Q: The target is a SnoaL-like domain-containing protein: MTSTTTALPAIVTEHIAAVNAFDTERIAATFAPDAYVNDNRREIWGTDAIRAFLAKEFVGDRVTMKVREVVDHHGDIIVRAEYDGDYDKTGLPEPLIMTSYIALRDDRISSLTIIRNQPSPY

The starting design is a 71-residue minibinder: SRMTFRELAEDLFEDFLAVVKGRKRRRPDYEATFENFVEFAEEVLENRPPNYEEFLRALREVFEENKERLR

A model of the two together, with the target as the first chain:
């Protein structure tokens, strides 16, 4: 396993650009029709649910992603990013770091698993 | 945070399950290993715990107790 920086696949670059543009349909277009999202242990299946999730919790909260690290590991594209936005920050670390595990199929995102990084517990 | 190493390891394992589920959508025969779990923990922790050897033992205990859930 290596933790070297890797180039983002074009579809992942587009996904992040769409998030930062607050463009729900553009973000949704980067997903496969049968895509799966796991957001902090909440499972979200299929296009309609994913679109609603993006509109409400990403675009609606004006979430931005500042990419810190990208690695390719076990067939996943792993994106470590600093998140900001208009969401309720009570009880959340600052900065909020999320690690996203992205699987691709047919040049589309087939699964996206978003893990909230743990700040130092000690 | 007042989490014990065991509680932290258990919390990390739940997140790891989500990652493994996503990974298996592309690679159905993927078999998660303890080394994969340690790599995951290192990817999502901002800072290493101060007694890292004790933390690794907690990760191993949790992994061995729960690995059937990864199949």
């Amino acid at each position: 396993m290596t933790s070297t920086t890797t180039a983002l696949p074009a579809i992942v670059t587009e996904h992040i650009a769409a998030v930062n543009a607050f463009d729900t349909e553009r973000i949704a277009a980067t997903f496969a029709p049968d895509a799966y999202v796991n957001d902090n242990r909440r499972e979200i299946w299929g296009t309609d649910a994913i679109r609603a999730f993006l509109a409400k919790e990403f675009v609606g909260d004006r979430v931005t992603m500042k990419v810190r690290e990208v690695v390719d590991h076990h067939g996943d594209i792993i994106v470590r990013a600093e998140y900001d936005g208009d969401y309720d920050k009570t009880g959340l670390p600052e900065p909020l770091i999320m690690t996203s595990y992205i699987a691709l199929r047919d040049d589309r995102i087939s699964s996206l698993t978003i893990i909230r990084n743990q700040p130092s517990p000690y | 945070s007042r989490m014990t190493f065991r509680e932290l390891a258990e919390d990390l394992f739940e997140d790891f399950l989500a990652v493994v589920k996503g990974r298996k959508r592309r690679r159905p025969d993927y078999e998660a290993t303890f080394e994969n779990f340690v790599e995951f923990a290192e990817e999502v922790l901002e800072n290493r715990p101060p007694n890292y050897e004790e933390f690794l033992r907690a990760l191993r205990e949790v992994f061995e107790e729960n690995k059937e859930r990864l199949r």

How does it sit?

A: All structures and binding outcomes here are computed predictions, not measurements. The binder's first two helices lie across the target's strands. Binder D11 and D15 form salt bridges with target R41, while binder V19 and F40 rest against target Y101 and I115.

Q: Any binding benefit from A18P with P50E?

A: None; they are a large predicted liability. In helix 1, P18 presses against target Y36, N38 and T113, where alanine only grazes the latter two. Loop position 50 still meets target Y122, but binder R25 loses its hydrogen bond to target D34 and its packing against target Y36. Neither change can be blamed alone.

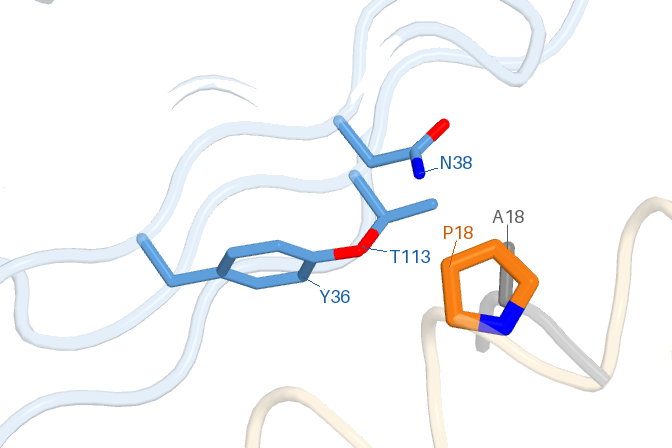
A18P beside target Y36, N38 and T113, with the old side chain gray, the new orange and target residues blue. In every panel, a dashed line is a polar contact in that particular model; a bond that most other predictions lack is treated as absent in the text.

Q: Is E39D with Y52E harmful or helpful?

A: Helpful, the prediction says, so this candidate becomes the reference, the design further changes build on. The contacts don't clearly explain why. Shortening residue 39 in helix 2 removes hydrogen bonds to target H73 and H74, and position 52 in helix 3 stays out of contact, though binder R26 gains a salt bridge to target D76.

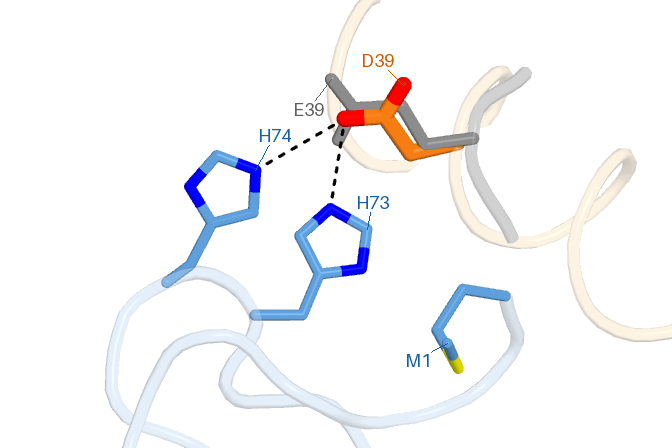
E39D beside target M1, H73 and H74.

Q: Do F5P, A18P and G22A strengthen the binder's hold?

A: Yes, modelled binding strengthens, and all three helix 1 changes enter the reference. Position 5 keeps target Y122, position 22 still only skims the surface, and P18 fits more closely against target N38 and T113. That fit may help, though A18P also appears in the earlier losing pair.

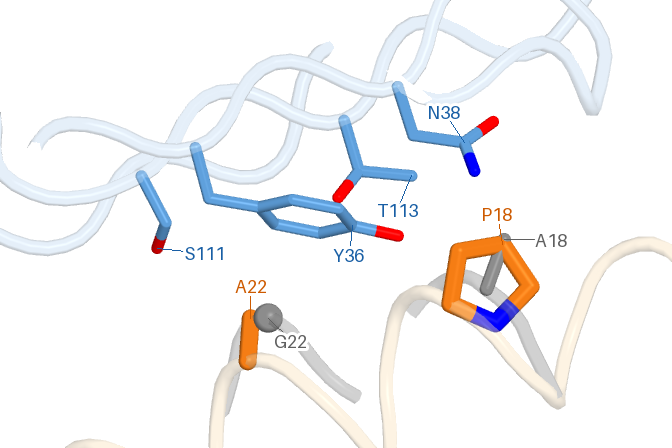
A18P and G22A beside target Y36, N38, S111 and T113.

Q: Would you expect P5I with E54R to destabilise the complex?

A: Yes, severely in the prediction, with no reliable placement emerging. In the reference, P5 rests on target Y122 and E54 in helix 3 brushes it; either change might disturb that corner.

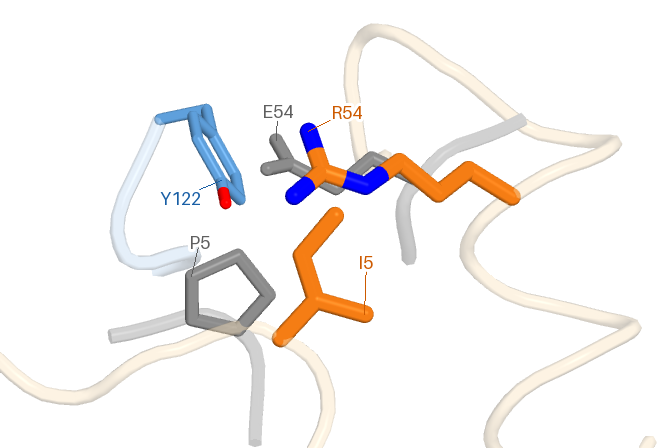
P5I and E54R beside target Y122.

Q: How would you classify R26K with V44E?

A: Strongly affinity-reducing, by prediction, with the binding mode uncertain. R26 in helix 1 normally pairs with target D76, and V44 in helix 2 sits against target T99. Lysine retains the charge, whereas glutamate may be costly to bury in valine's place.

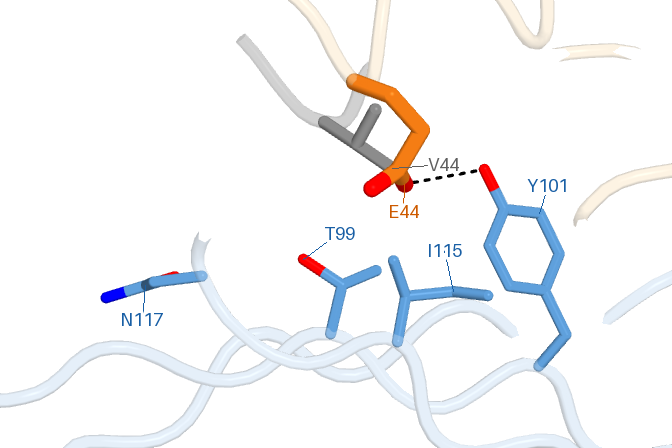
V44E beside target T99, Y101, I115 and N117.

Q: Does L8Q with R23Q gain or lose affinity against the reference?

A: It loses much of its predicted affinity. In helix 1, Q8 exchanges packing against target Q118 for a hydrogen bond. Q23 hydrogen-bonds to target D76 but gives up arginine's salt bridge there and its contact with target H74, a plausible cost.

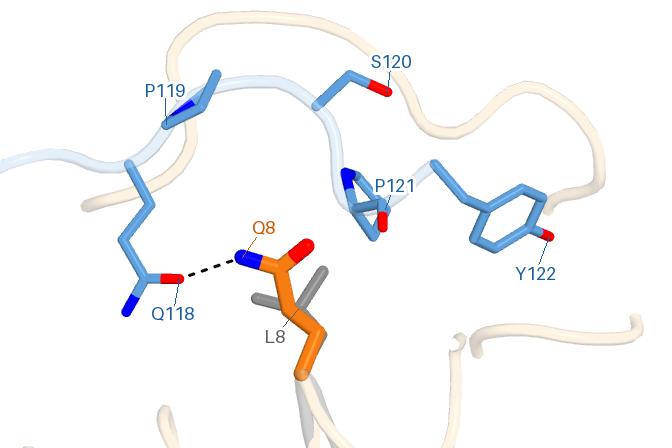
L8Q beside target Q118 through Y122.

Q: Any benefit from E14D, R25E and F40Y?

A: None; computed binding is far worse. The shorter D14 nearly loses target R41, while Y40 keeps target Y101 and I115. E25 in helix 1 forfeits arginine's hydrogen bonds to the target backbone at D34 and S110, and its packing against target Y36 and W45. Those may outweigh any repulsion between arginine and target R105.

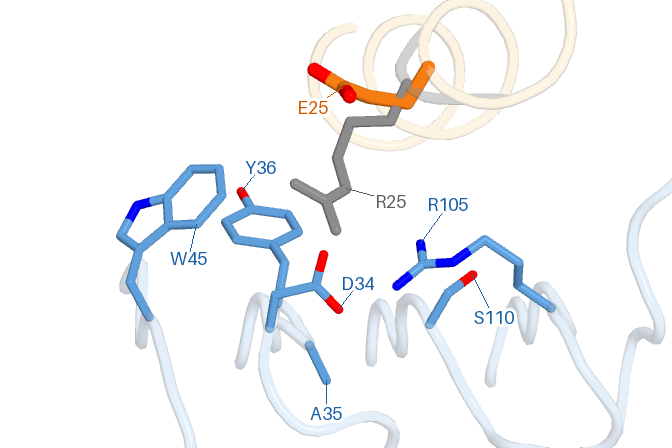
R25E beside target D34, Y36, W45, R105 and S110.

Q: Are E14D, R26G and D39N harmful or helpful?

A: Very harmful, apparently: no dependable complex is predicted. In the reference, E14 meets target R41, R26 pairs with target D76, and D39 now reaches target H73 and H74. Glycine might loosen helix 1, but the cause is unresolved.

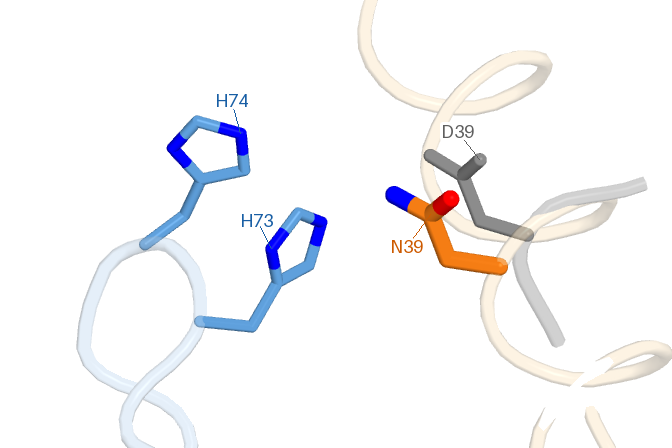
D39N beside target H73 and H74.

Q: Does N36Y with V44S strengthen binding?

A: No, modelled binding gets much weaker, and the binder shifts. In helix 2, binder Y36 turns a faint touch on target H74 into contacts with H73, H74 and D76. S44 loses valine's packing against target T99 and backbone hydrogen bond with target Q118, so serine may be too small or polar here.

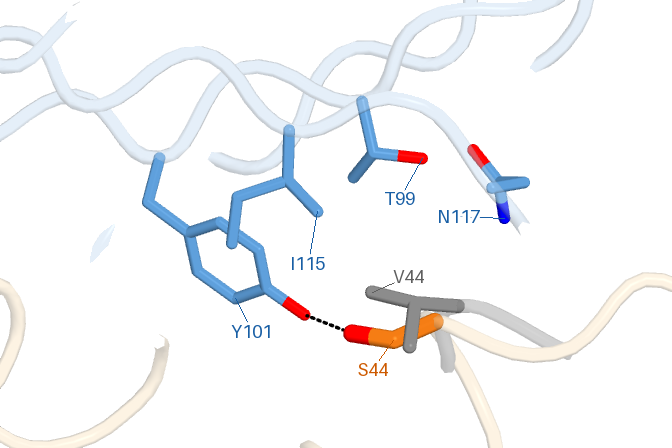
V44S beside target T99, Y101, I115 and N117.

Q: Would V44W with E46H destabilise the complex?

A: Yes, substantial destabilisation is expected. W44 leaves target T99 for I115, R116 and N117, and binder loop residue H46 loses glutamate's contacts, including target I97. The backbone hydrogen bonds with target Q118 disappear, perhaps because tryptophan is too bulky.

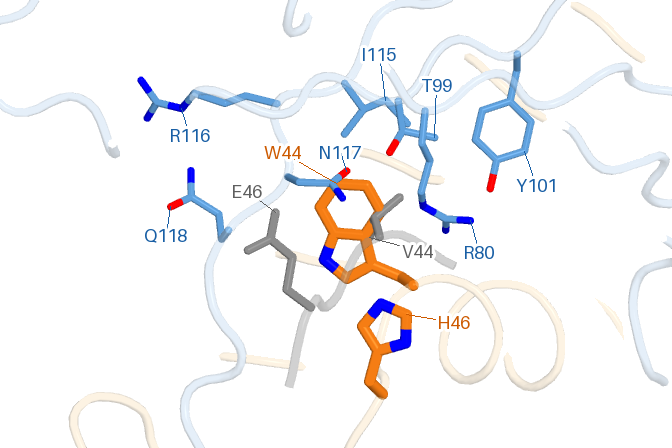
V44W and E46H beside target R80, T99 and I115 through Q118.

Q: Is D11S with R26Q affinity-enhancing, affinity-reducing or neutral?

A: Affinity-enhancing in the prediction, and both join the reference. In helix 1, S11 replaces the salt bridge to target R41 with a hydrogen bond and keeps target Q118. Q26 leaves target H74, G75 and D76 to hydrogen-bond with target S110 and the L104 backbone. Neutral polar groups seem to suit these sites, though the credit cannot be divided.

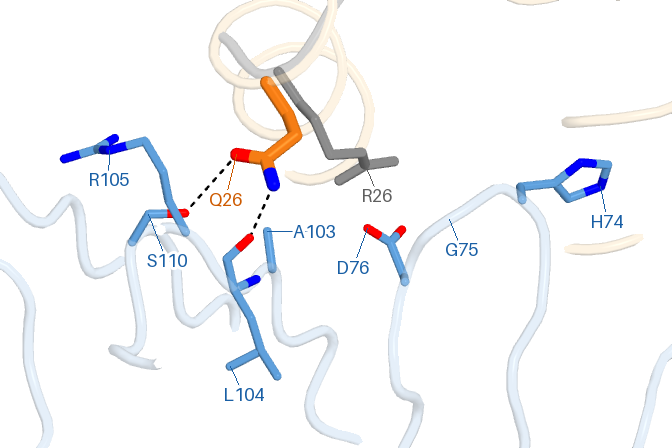
R26Q beside target H74, D76, L104 and S110.

Q: Do L8Q, N36D and D39E gain or lose affinity?

A: Neither; predicted affinity is roughly conserved, and the reference stands. Q8 adds hydrogen bonds to target Q118 and P119, D36 to target H74, and E39 to target H73. They may merely replace bonds to water.

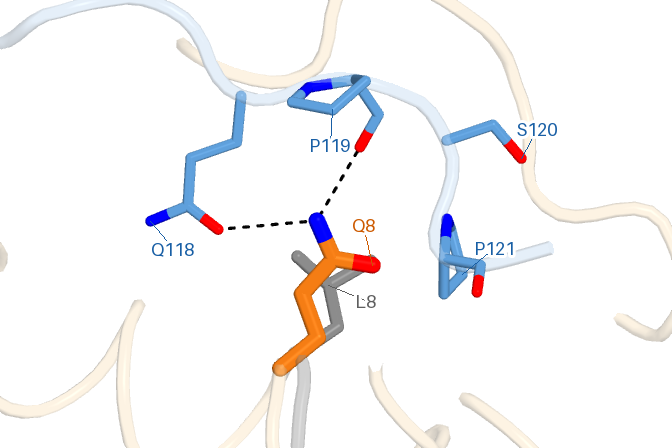
L8Q beside target Q118 through P121.

Q: Any benefit from L8Q with T33S?

A: No predicted benefit or harm, so neither is kept. Q8 hydrogen-bonds to target Q118 and retains leucine's contact with target P121; loop position 33 makes no lasting contact either way. This tolerance points toward R23Q in the earlier loss, although the reference differs.

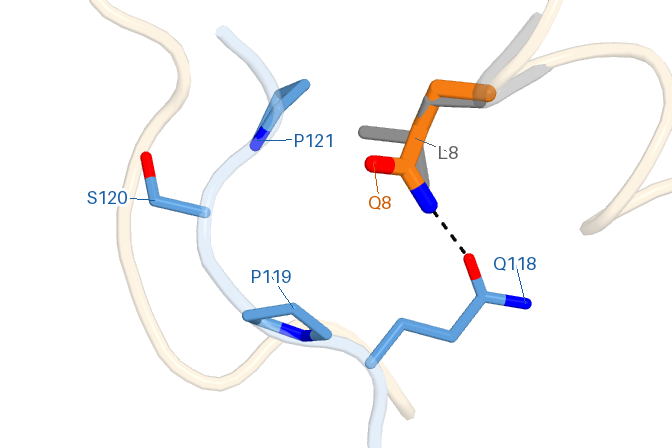
L8Q beside target Q118, P119, S120 and P121.

Q: Is V19S with N47K harmful or helpful?

A: Very harmful, apparently, with no trustworthy arrangement predicted. V19 in helix 1 lies against target Y101 and T113, while binder loop residue N47 only grazes target P121. Losing valine's nonpolar surface is a plausible cause.

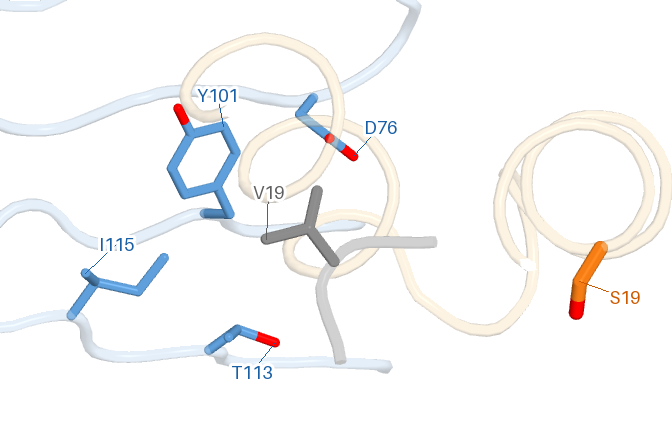
V19S, laid onto the reference pose, beside target D76, Y101, T113 and I115.

Q: Do D39E, R48N and V62A strengthen the hold?

A: No, computed binding stays about level, leaving the reference unchanged. Either acid at 39 reaches target H73 and H74, loop position 48 still skims target P121, and position 62 in helix 3 remains out of contact.

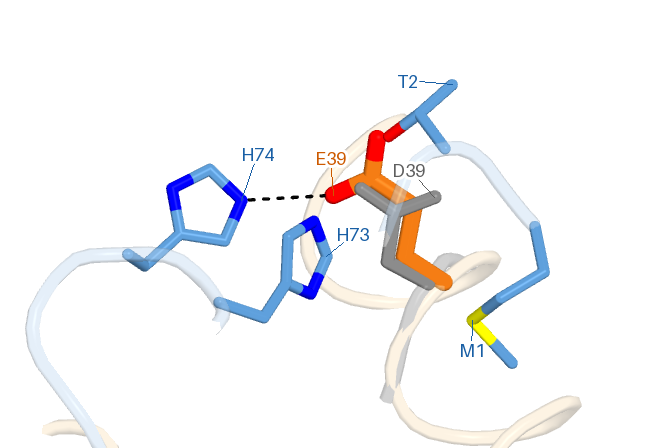
D39E beside target M1, T2, H73 and H74.

Q: Would L12I, D15E and R25P destabilise the complex?

A: Yes, it is predicted to be far less stable. All three lie in helix 1. I12 loses a light touch on target Q118, E15 keeps the salt bridge to target R41 but leaves target I115, and P25 gives up arginine's contacts with target D34, Y36 and W45. The binder shifts, and its S11 and E14 let go of target R41. Proline may also distort the helix here.

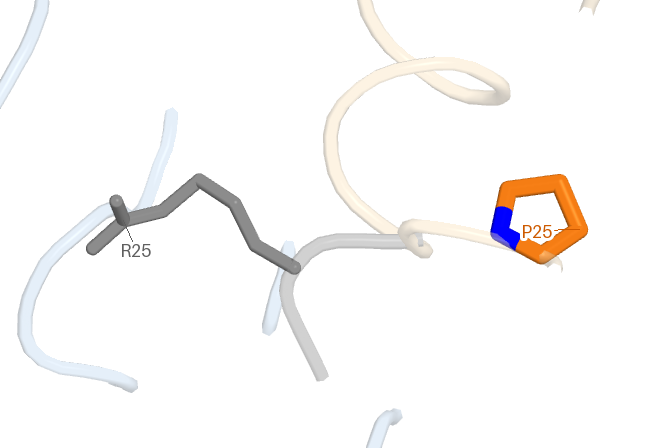
R25P, with the old binder laid onto the new pose and no target residue near enough to draw.

Q: How would you classify P5L, D39E and E43A?

A: Affinity-reducing, as modelled. L5 keeps target Y122 and E39 still reaches target H73 and H74. A43 in helix 2 retains its backbone bond to target R80 but loses hydrogen bonds to target H73 and Y101, which may explain the decline.

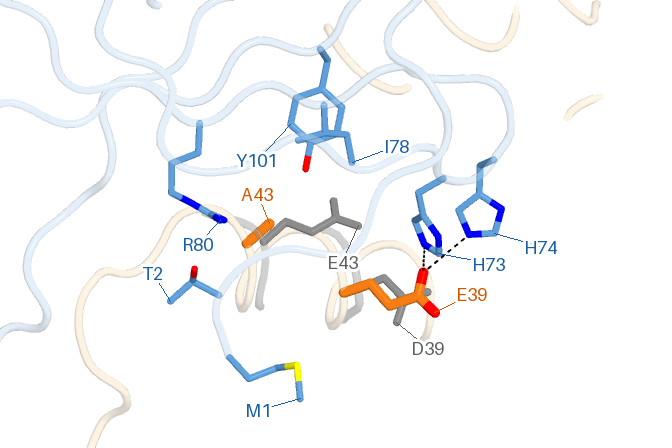
E43A and D39E beside target H73, H74, I78, R80 and Y101.

Q: Does D39T with E54Q gain or lose affinity?

A: It loses a great deal of predicted affinity, and its placement is unreliable. In the reference, D39 meets target H73 and H74, while E54 only brushes target Y122. Uncharged threonine may suit the histidines less well, which would fit the D39N candidate too, though neither change is tested alone.

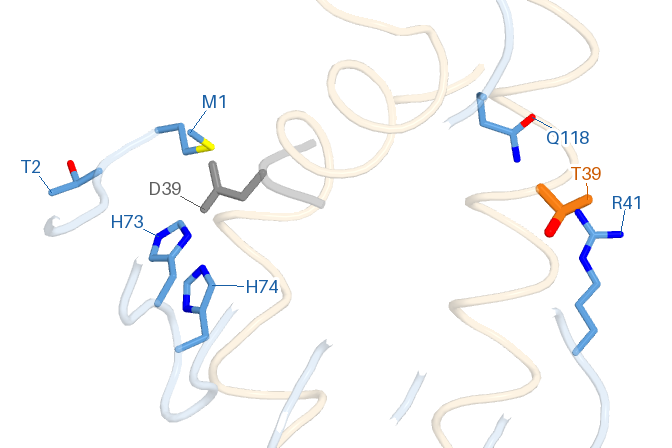
D39T, laid onto the reference pose, with target M1, R41, H73, H74 and Q118.

Q: Which design comes out best overall?

A: The one carrying F5P, D11S, A18P, G22A, R26Q, E39D and Y52E: SRMTPRELAESLFEDFLPVVKARKRQRPDYEATFENFVDFAEEVLENRPPNEEEFLRALREVFEENKERLR

It is predicted to bind far better than the start, with a confidently modelled interface.

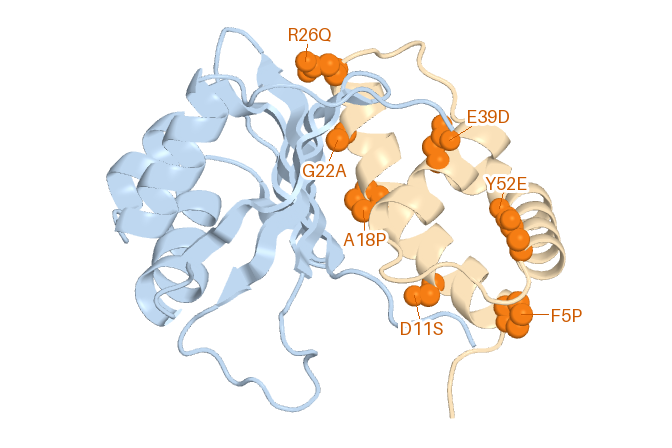
The whole final complex, with the target pale blue, the binder pale orange and side chains that differ from the start as orange spheres.

Q: What does this target want from a binder?

A: The predictions favor a nonpolar centre, with binder V19, F40 and V44 covering target T99, Y101, T113 and I115, and binder P18 against target N38. Around it they favor polar partners: binder S11 and D15 for target R41, R23 for target D76, R25 for target D34, Y36 and W45, and Q26 for target L104 and S110. Either acid at binder position 39, together with binder E43, suits target H73, H74 and Y101, while binder E46 pairs with target R80. Position 8 accepts leucine or glutamine.

Because the changes come in groups, what to avoid is an inference. The predictions disfavor serine at 19, a polar, charged or very bulky residue at 44, replacing the arginines at 23 and 25, and removing the acids at 39 and 43.